The starting design is an antibody Fv that the modeling cannot seat with any certainty on its target, a T9SS type A sorting domain-containing protein from a Winogradskyella species. All structures and binding effects described here are computed, and none has been tested by experiment.

Target sequence: FEIVFQNNTLSTDDEIIQDNGLSIVELTDGNVQFTIKNSNLTIDTVTIFDLQGRLIYDLDGDNSIEIYNLSNLGTSAYIAKVLLSNGQTVTQKSIKK

Starting heavy and light chains: VH: QVQLQQSGGGLVQPGGSMKIFCAASGFTFEDYTMDWVRQSPEKGLEWVAEISKFLNRVETYYAESVKGRFTITRDDSKSRMSLQMNSLRAEDTGIYYCSGIRSYLAYWGQGTTVTVSS VL: DIQLTQTPLSLPVSLGDQASISCRSSQSLLDINGRSRLHWYLQKPGQSPKLLIYKVSKRASGVPDRFSGSGSGTDFTLKISSVEAEDLGVYFCSQKTRLTTFGGGTKLEIK

Predicted starting complex, target first:
């Protein structure tokens, strides 16, 4: 199942291999929710790239949950670089539908 | 506690080269973004260079005034970054700070003086 | 490049006064979500700059509540409600929309 690998970036708060528990979920209105499951950490910034590494969005954050309108991506895969309040960066691939 | 400990610096002739260092300690920080900022009486605080990670690749950015002459590098296994400064000019004289590790410069090293003079 | 202009360049005060420092950006710092990456630092004599206020109005850890930041778009203000001796030094604003730039500084000093 190709979906099983994509769900590693889209769905679960199981013991995710990624430290800090980043979850990326597209909401029913088309916005995208970024969640850090570790309640002691917040999102400092989210930087969105296409698969060629081209910068599409550079977004500010303040909370452990942030919701962004990523409609400029259209239907495509993207790479999210999430800078956390402790200075760590988490990078995760995802799909905009 | 996060500490940024700087080393290197000193006097160098115009056209010369120098390398300065910044060692991070306190917590294990992986994939963090770090910056060099310099200060002179003439220009105040001036951002110089930034190094970050993207998909296990290093990304670097430079101020136009140093592009092509300065090279920022990092060694994550030693929690250390460096700035190699070549073709130095008198206007490169100043106090160099390492700083980061967020979208704002939350932590600063103690400063390293670089003097470019004949 | 985004230029930041601070006024005044020097601000003499008596202890206990209110102080107000302005930072004006050559272009809007609003992102698409209405947030701005505008920050304030204090540099005391012989020391490195230290973060004071981040993202316009948020106080860094250990910063007293007599410091407050405000503003939007191109105009930003740092206020000190009652100046203390430990507040003396040079205040810098900075922004990071893409690359970091700094204001020229405002020296807070005793009359």
């Amino acid at each position: 199942f190709e979906i099983v690998f994509q769900n590693n970036t889209l769905s679960t708060d199981d013991e995710i291999i990624q430290d800090n528990g980043l979850s990326i979920v597209e909401l029913t209105d088309g916005n995208v929710q970024f969640t850090i499951k570790n309640s002691n950490l917040t999102i400092d910034t989210v930087t969105i790239f296409d698969l060629q590494g081209r910068l599409i969005y550079d977004l500010d954050g303040d909370n452990s949950i942030e919701i962004y309108n990523l409609s400029n991506l259209g239907t495509s895969a993207y790479i999210a670089k999430v800078l956390l309040s402790n200075g760590q960066t988490v990078t995760q691939k995802s799909i905009k539908k | 506690q996060v500490q940024l400990q700087q080393s290197g610096g000193g006097l160098v002739q115009p056209g010369g080269s120098m390398k300065i260092f910044c060692a991070a300690s306190g917590f294990t920080f992986e994939d963090y973004t770090m910056d060099w900022v310099r200060q002179s009486p003439e220009k105040g605080l001036e951002w110089v260079a930034e190094i970050s990670k993207f998909l296990n690749r290093v990304e670097t950015y430079y101020a136009e005034s140093v592009k092509g002459r300065f090279t920022i590098t990092r060694d994550d296994s030693k929690s250390r970054m460096s700035l190699q400064m070549n073709s130095l000019r008198a206007e490169d004289t100043g106090i160099y700070y390492c700083s980061g590790i967020r979208s704002y410069l939350a932590y600063w090293g103690q400063g390293t003086t670089v003097t470019v003079s004949s | 490049d985004i230029q930041l202009t601070q006024t005044p360049l020097s601000l003499p005060v008596s202890l206990g006064d209110q102080a107000s420092i302005s930072c004006r950006s050559s272009q809007s710092l609003l992102d698409i979500n209405g947030r701005s990456r505008l920050h304030w630092y204090l540099q005391k004599p012989g020391q490195s700059p230290k973060l004071l206020i981040y993202k316009v109005s948020k106080r860094a850890s250990g910063v007293p509540d007599r410091f407050s930041g405000s503003g939007s778009g191109t105009d930003f203000t740092l206020k000190i409600s009652s100046v203390e001796a430990e507040d003396l030094g040079v205040y810098f604003c900075s922004q990071k929309t893409r690359l970091t730039t700094f204001g020229g500084g405002t020296k807070l000093e005793i009359k």

Residues are numbered sequentially along each chain, not by an antibody convention.

The first round evaluates heavy-chain R102K in CDR-H3 with light-chain R98L in CDR-L3. This binder is predicted to bind more strongly than the starting design. A defined pose emerges, with heavy-chain Lys102 hydrogen-bonded to the backbone of target Ser85 and light-chain Leu98 resting against target Leu55. Leucine plausibly suits that nonpolar neighbor better than arginine, though the two substitutions cannot be credited separately. Both are kept in what becomes the current lead.

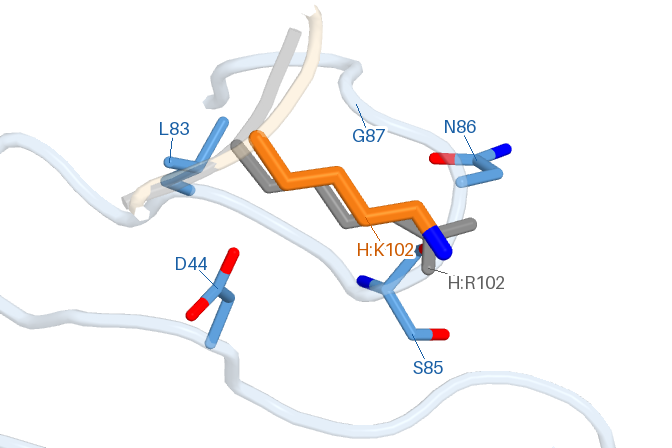
Heavy-chain R102K near target Asp44, Ser85 and Asn86, with the old side chain gray, the new one orange and target residues blue. Dashes in these pictures mark polar contacts in a single prediction; only those that persist from model to model count as bonds in the text.

Calculations on heavy-chain I101G, in CDR-H3, indicate that it is about neutral toward complex formation. Isoleucine only grazes target Gly87, and glycine does the same, so the side chain seems to contribute little. The current lead is unchanged.

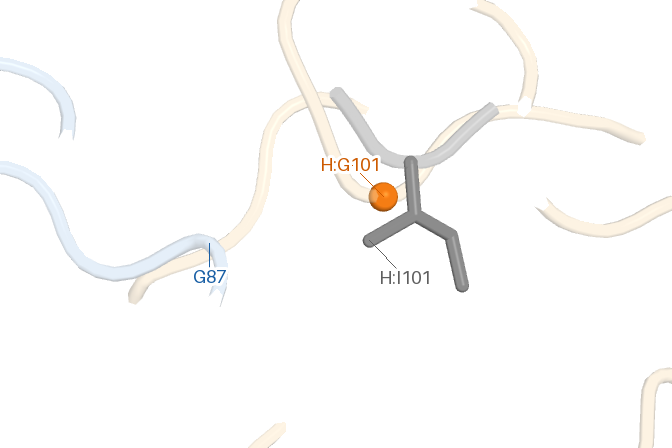
Heavy-chain I101G beside target Gly87.

With heavy-chain I101G and A106P in place together, predicted binding rises. Heavy-chain Gly101 brushes target Leu83 and Gly87, position 106 makes no lasting target contact as alanine or proline, and light-chain Arg37 loses a hydrogen bond to the backbone of target Asp58. These contacts do not explain the gain. Since I101G alone is neutral, the proline, perhaps together with the glycine, may favor a useful CDR-H3 shape. Both substitutions are carried forward.

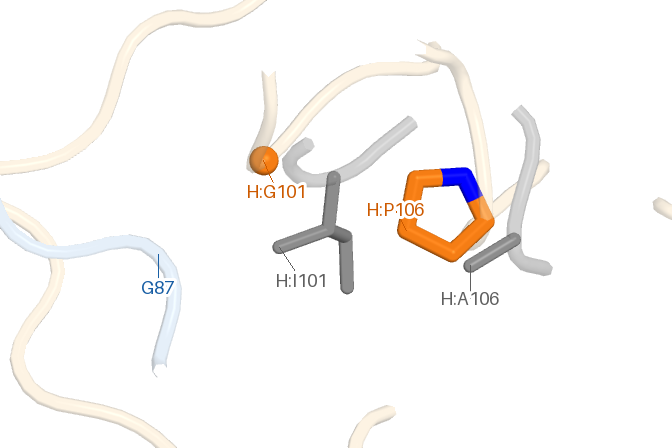
Heavy-chain I101G and A106P, with target Gly87.

The computed outcome of heavy-chain L55V in CDR-H2, paired with heavy-chain G101K, is a loss of binding. Leucine reaches target Ile79 and Thr91, whereas the shorter valine reaches only Ile79, and the new lysine still just skims the target. Heavy-chain Tyr32 also loses its hold on target Asn86, and heavy-chain Ser103 its backbone hydrogen bond to target Asp44. Either substitution could be responsible, and neither is kept.

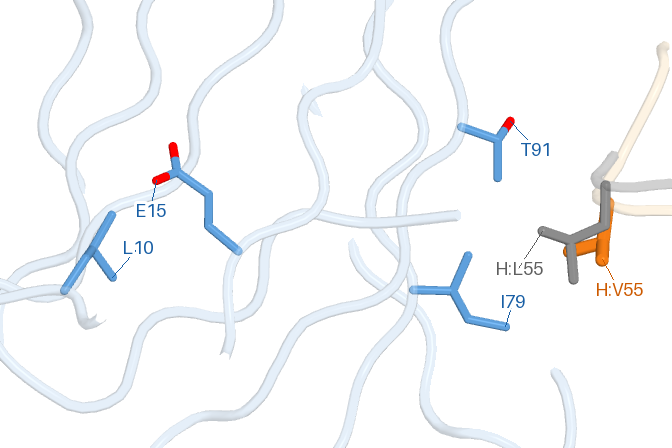
Heavy-chain L55V, with target Ile79 and Thr91 among the residues drawn.

Light-chain I32L, in CDR-L1, is expected to improve binding. Isoleucine lies against target Leu59, Tyr68 and Asn69, while leucine settles against Tyr57 and Leu59. The pose shifts, and light-chain Leu99 comes to touch target Phe1. The two side chains are isomers, so the benefit probably reflects a better-fitting shape on this largely nonpolar patch. Leucine joins the current lead.

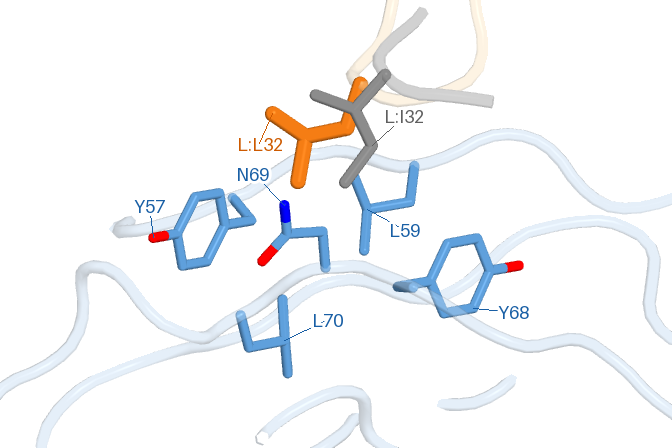
Light-chain I32L among target Tyr57, Leu59, Tyr68 and Asn69.

The next round evaluates heavy-chain V58K in CDR-H2 with light-chain L99R in CDR-L3. This binder is predicted to bind far more weakly than the current lead. Heavy-chain Val58 had lain against target Gln6, their backbones hydrogen-bonded, and light-chain Leu99 had met target Phe1. The variant cannot be placed reliably. Long, charged side chains may be poor replacements at one or both of these packing sites, and the pair is dropped.

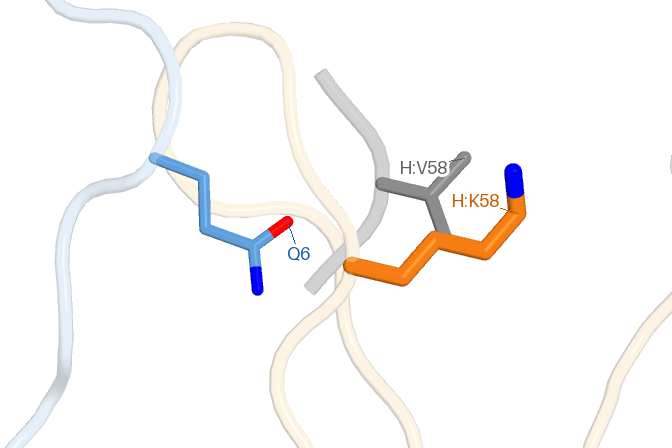
Heavy-chain V58K beside target Gln6.

For light-chain T97G, in CDR-L3, the calculations indicate much more favorable complex formation. Threonine and glycine alike make only glancing contact with target Asp58, and heavy-chain Asp31 loses its contact with target Gln88, so the contacts offer no explanation. Glycine may relieve crowding or allow a backbone conformation that threonine resists. It is carried forward.

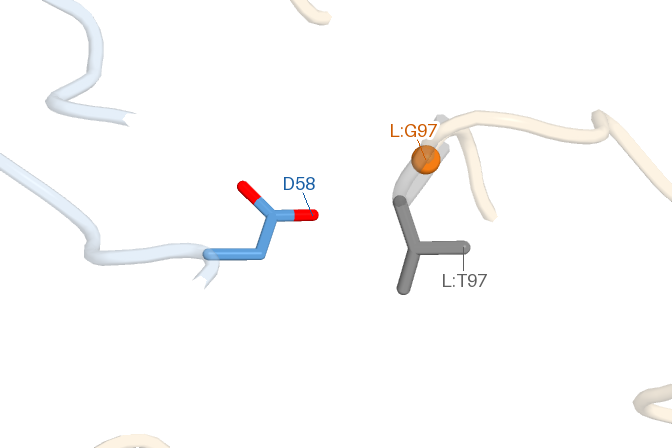
Light-chain T97G near target Asp58.

With light-chain L32K and L98F in place, modeled binding falls steeply. In the current lead, light-chain Leu32 contacts target Tyr57 and Leu59, and light-chain Leu98 contacts target Phe49 and Leu55. The variant has no dependable pose. Lysine would bring charge to the first nonpolar patch and phenylalanine a rigid ring to the second, and either might spoil the fit. Both leucines stay.

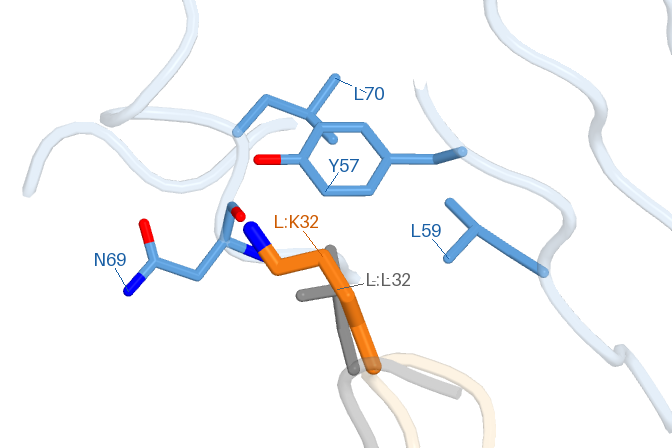
Light-chain L32K laid onto the earlier design's pose, near target Tyr57 and Leu59.

The predicted outcome of light-chain R37Y, in CDR-L1, is a large loss of binding. The arginine forms salt bridges with target Asp58 and Asp60 and lies against Thr45 and Asp60, whereas the tyrosine variant finds no settled position. Tyrosine offers bulk and a hydroxyl but no positive charge, which this acidic stretch appears to need. Arginine is retained.

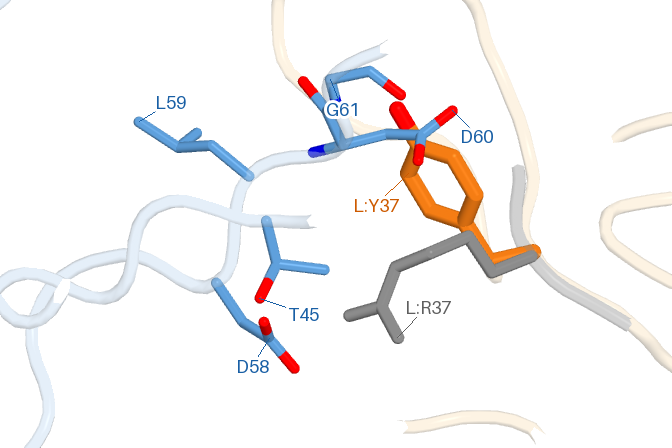
Light-chain R37Y laid onto the earlier design's pose, near target Thr45, Asp58 and Asp60.

Combining heavy-chain S103N in CDR-H3 with light-chain R35L in CDR-L1 is expected to weaken binding greatly. Heavy-chain Ser103 had hydrogen-bonded to target Asp44 through both backbone and side chain. Light-chain Arg35 had bonded to the backbone of target Asp60 and formed a salt bridge with Glu66. No trustworthy pose remains. Leucine cannot make arginine's polar bonds, and asparagine may be too long for serine's place, but their effects cannot be separated. Neither is adopted.

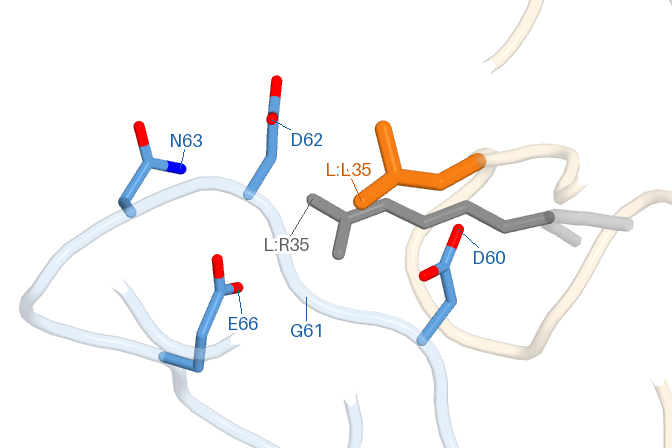
Light-chain R35L, with target Asp60, Asp62 and Glu66.

Another round evaluates light-chain G97M. This binder is predicted to bind far more weakly than the current lead. Glycine lies at the very edge of contact with target Asp58, and with methionine the placement of the Fv becomes uncertain. Threonine is also much less favorable than glycine here, which suggests a site that has little room or needs glycine's backbone freedom. Glycine stays.

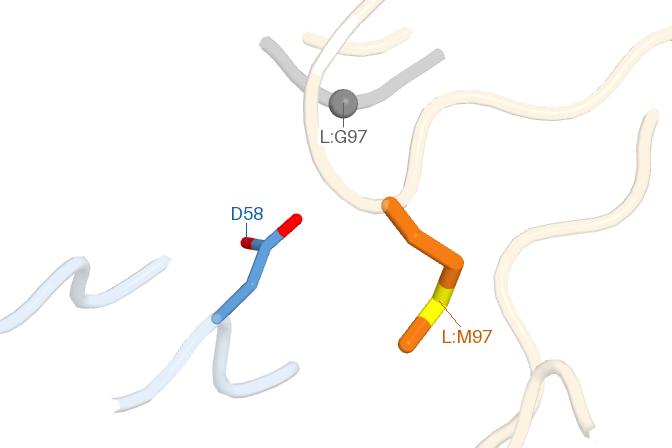
Light-chain G97M laid onto the earlier design's pose, near target Asp58.

Calculations on heavy-chain Y32F, in CDR-H1, show essentially no effect on complex formation. Phenylalanine keeps the contacts with target Asn86 and Gly87 but gives up tyrosine's hydrogen bond to the Asn86 backbone and its contact with Gln88, which heavy-chain Asp31 now touches. The hydroxyl therefore seems dispensable while the ring remains. The current lead keeps tyrosine.

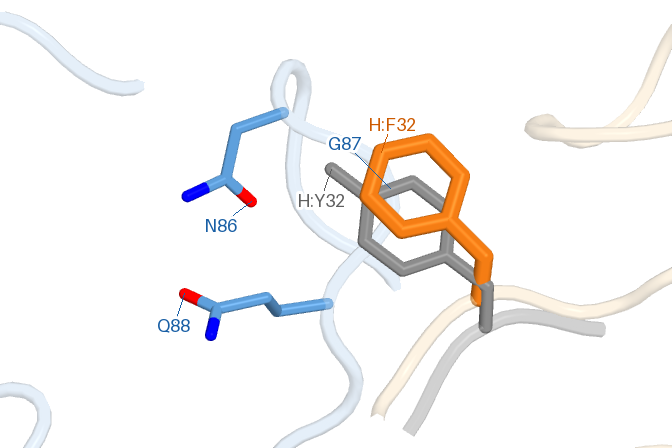
Heavy-chain Y32F beside target Asn86, Gly87 and Gln88.

With heavy-chain L55I and light-chain S36P in place, computed binding falls sharply. The isoleucine adds target Ile79 to leucine's contact with Thr91, while the CDR-L1 proline loses serine's faint contact with target Asp60. The pose shifts and new interactions appear, including a salt bridge from light-chain Lys55 to target Asp62. However, heavy-chain Tyr32 packs less well at target Asn86, light-chain Leu32 leaves target Leu59, and light-chain Asn33 loses its bond to the backbone of target Ile67. Proline may distort CDR-L1, though the isoleucine could also contribute. Both are discarded.

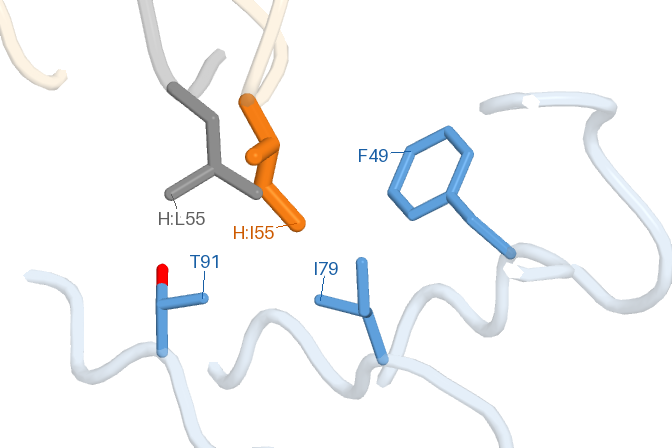
Heavy-chain L55I near target Phe49, Ile79 and Thr91, with the old binder laid onto the new pose.

The modeled outcome of heavy-chain F54P in CDR-H2 with light-chain R35H is a severe loss of binding. The phenylalanine had rested against target Lys81 and Thr91, and the arginine had engaged target Asp60 and Glu66. The variant takes up no convincing pose. Proline removes the aromatic ring and constrains the loop, while histidine is shorter than arginine and mostly uncharged, so either could account for the result. The current lead stands.

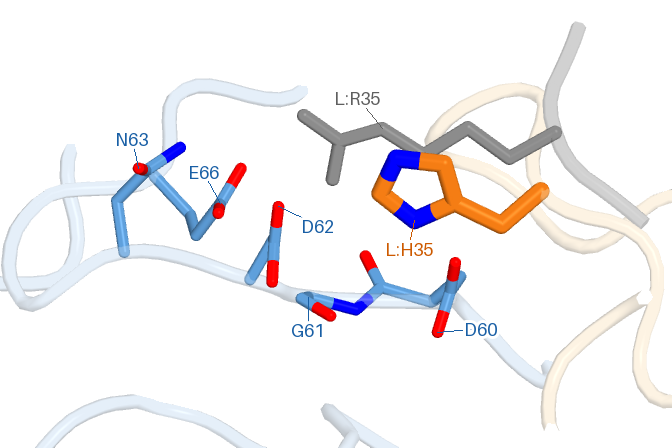
Light-chain R35H laid onto the earlier design's pose, near target Asp60 and Glu66.

Heavy-chain F54H on its own is expected to weaken binding substantially. Histidine still touches target Thr91 and even hydrogen-bonds to it, but loses phenylalanine's contact with target Lys81. The new bond apparently cannot replace a larger nonpolar ring lying along the lysine's hydrocarbon stem. Phenylalanine is retained.

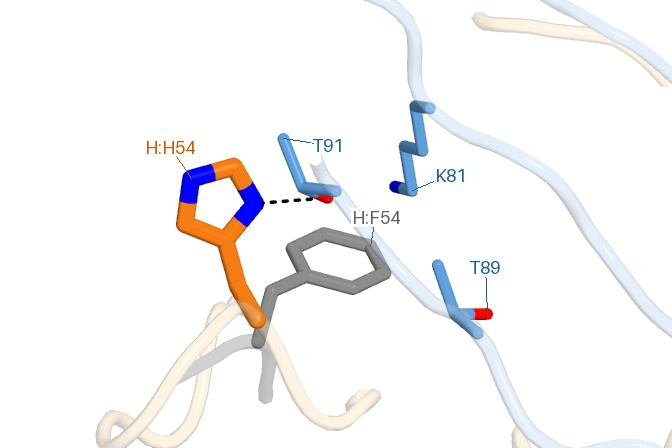
Heavy-chain F54H near target Lys81, Thr89 and Thr91.

The best design overall carries heavy-chain I101G, R102K and A106P with light-chain I32L, T97G and R98L. It has a confidently modeled interface and is predicted to bind far better than the starting design.

Final heavy and light chains: VH: QVQLQQSGGGLVQPGGSMKIFCAASGFTFEDYTMDWVRQSPEKGLEWVAEISKFLNRVETYYAESVKGRFTITRDDSKSRMSLQMNSLRAEDTGIYYCSGGKSYLPYWGQGTTVTVSS VL: DIQLTQTPLSLPVSLGDQASISCRSSQSLLDLNGRSRLHWYLQKPGQSPKLLIYKVSKRASGVPDRFSGSGSGTDFTLKISSVEAEDLGVYFCSQKGLLTTFGGGTKLEIK

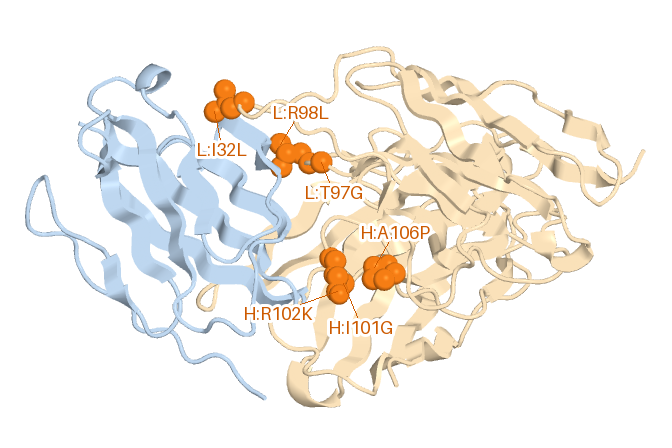
The whole final complex, with the target pale blue, the binder pale orange and the side chains that differ from the start as orange spheres.

Against this target, the predictions favor positive charge facing the acidic residues. Light-chain Arg37 pairs with target Asp58 and Asp60, the clearest case because it is tested alone. Light-chain Arg35 pairs with target Glu66, while the untested light-chain Lys55 and Lys58 cover target Asp44, Asp60 and Asp62. Polar bonds from heavy-chain Lys102 to target Ser85, heavy-chain Ser103 to target Asp44, and light-chain Asp31 and Asn33 to the target backbone add to this network, as does a salt bridge from heavy-chain Glu59 to target Lys81.

The favored packing comes from light-chain Leu32 on target Tyr57 and Leu59, light-chain Leu98 on target Phe49 and Leu55, and heavy-chain Phe54 and Leu55 around target Lys81 and Thr91. Either tyrosine or phenylalanine serves at heavy-chain position 32. Glycine at light-chain position 97 and the heavy-chain Gly101 and Pro106 pair are also favored, probably for reasons of space or loop shape. The predictions argue against removing the CDR-L1 arginines, replacing heavy-chain Phe54 with a polar ring, or putting a side chain at light-chain position 97. Less certainly, since those substitutions come only in pairs, they also discourage charge at the nonpolar contacts and proline at light-chain position 36.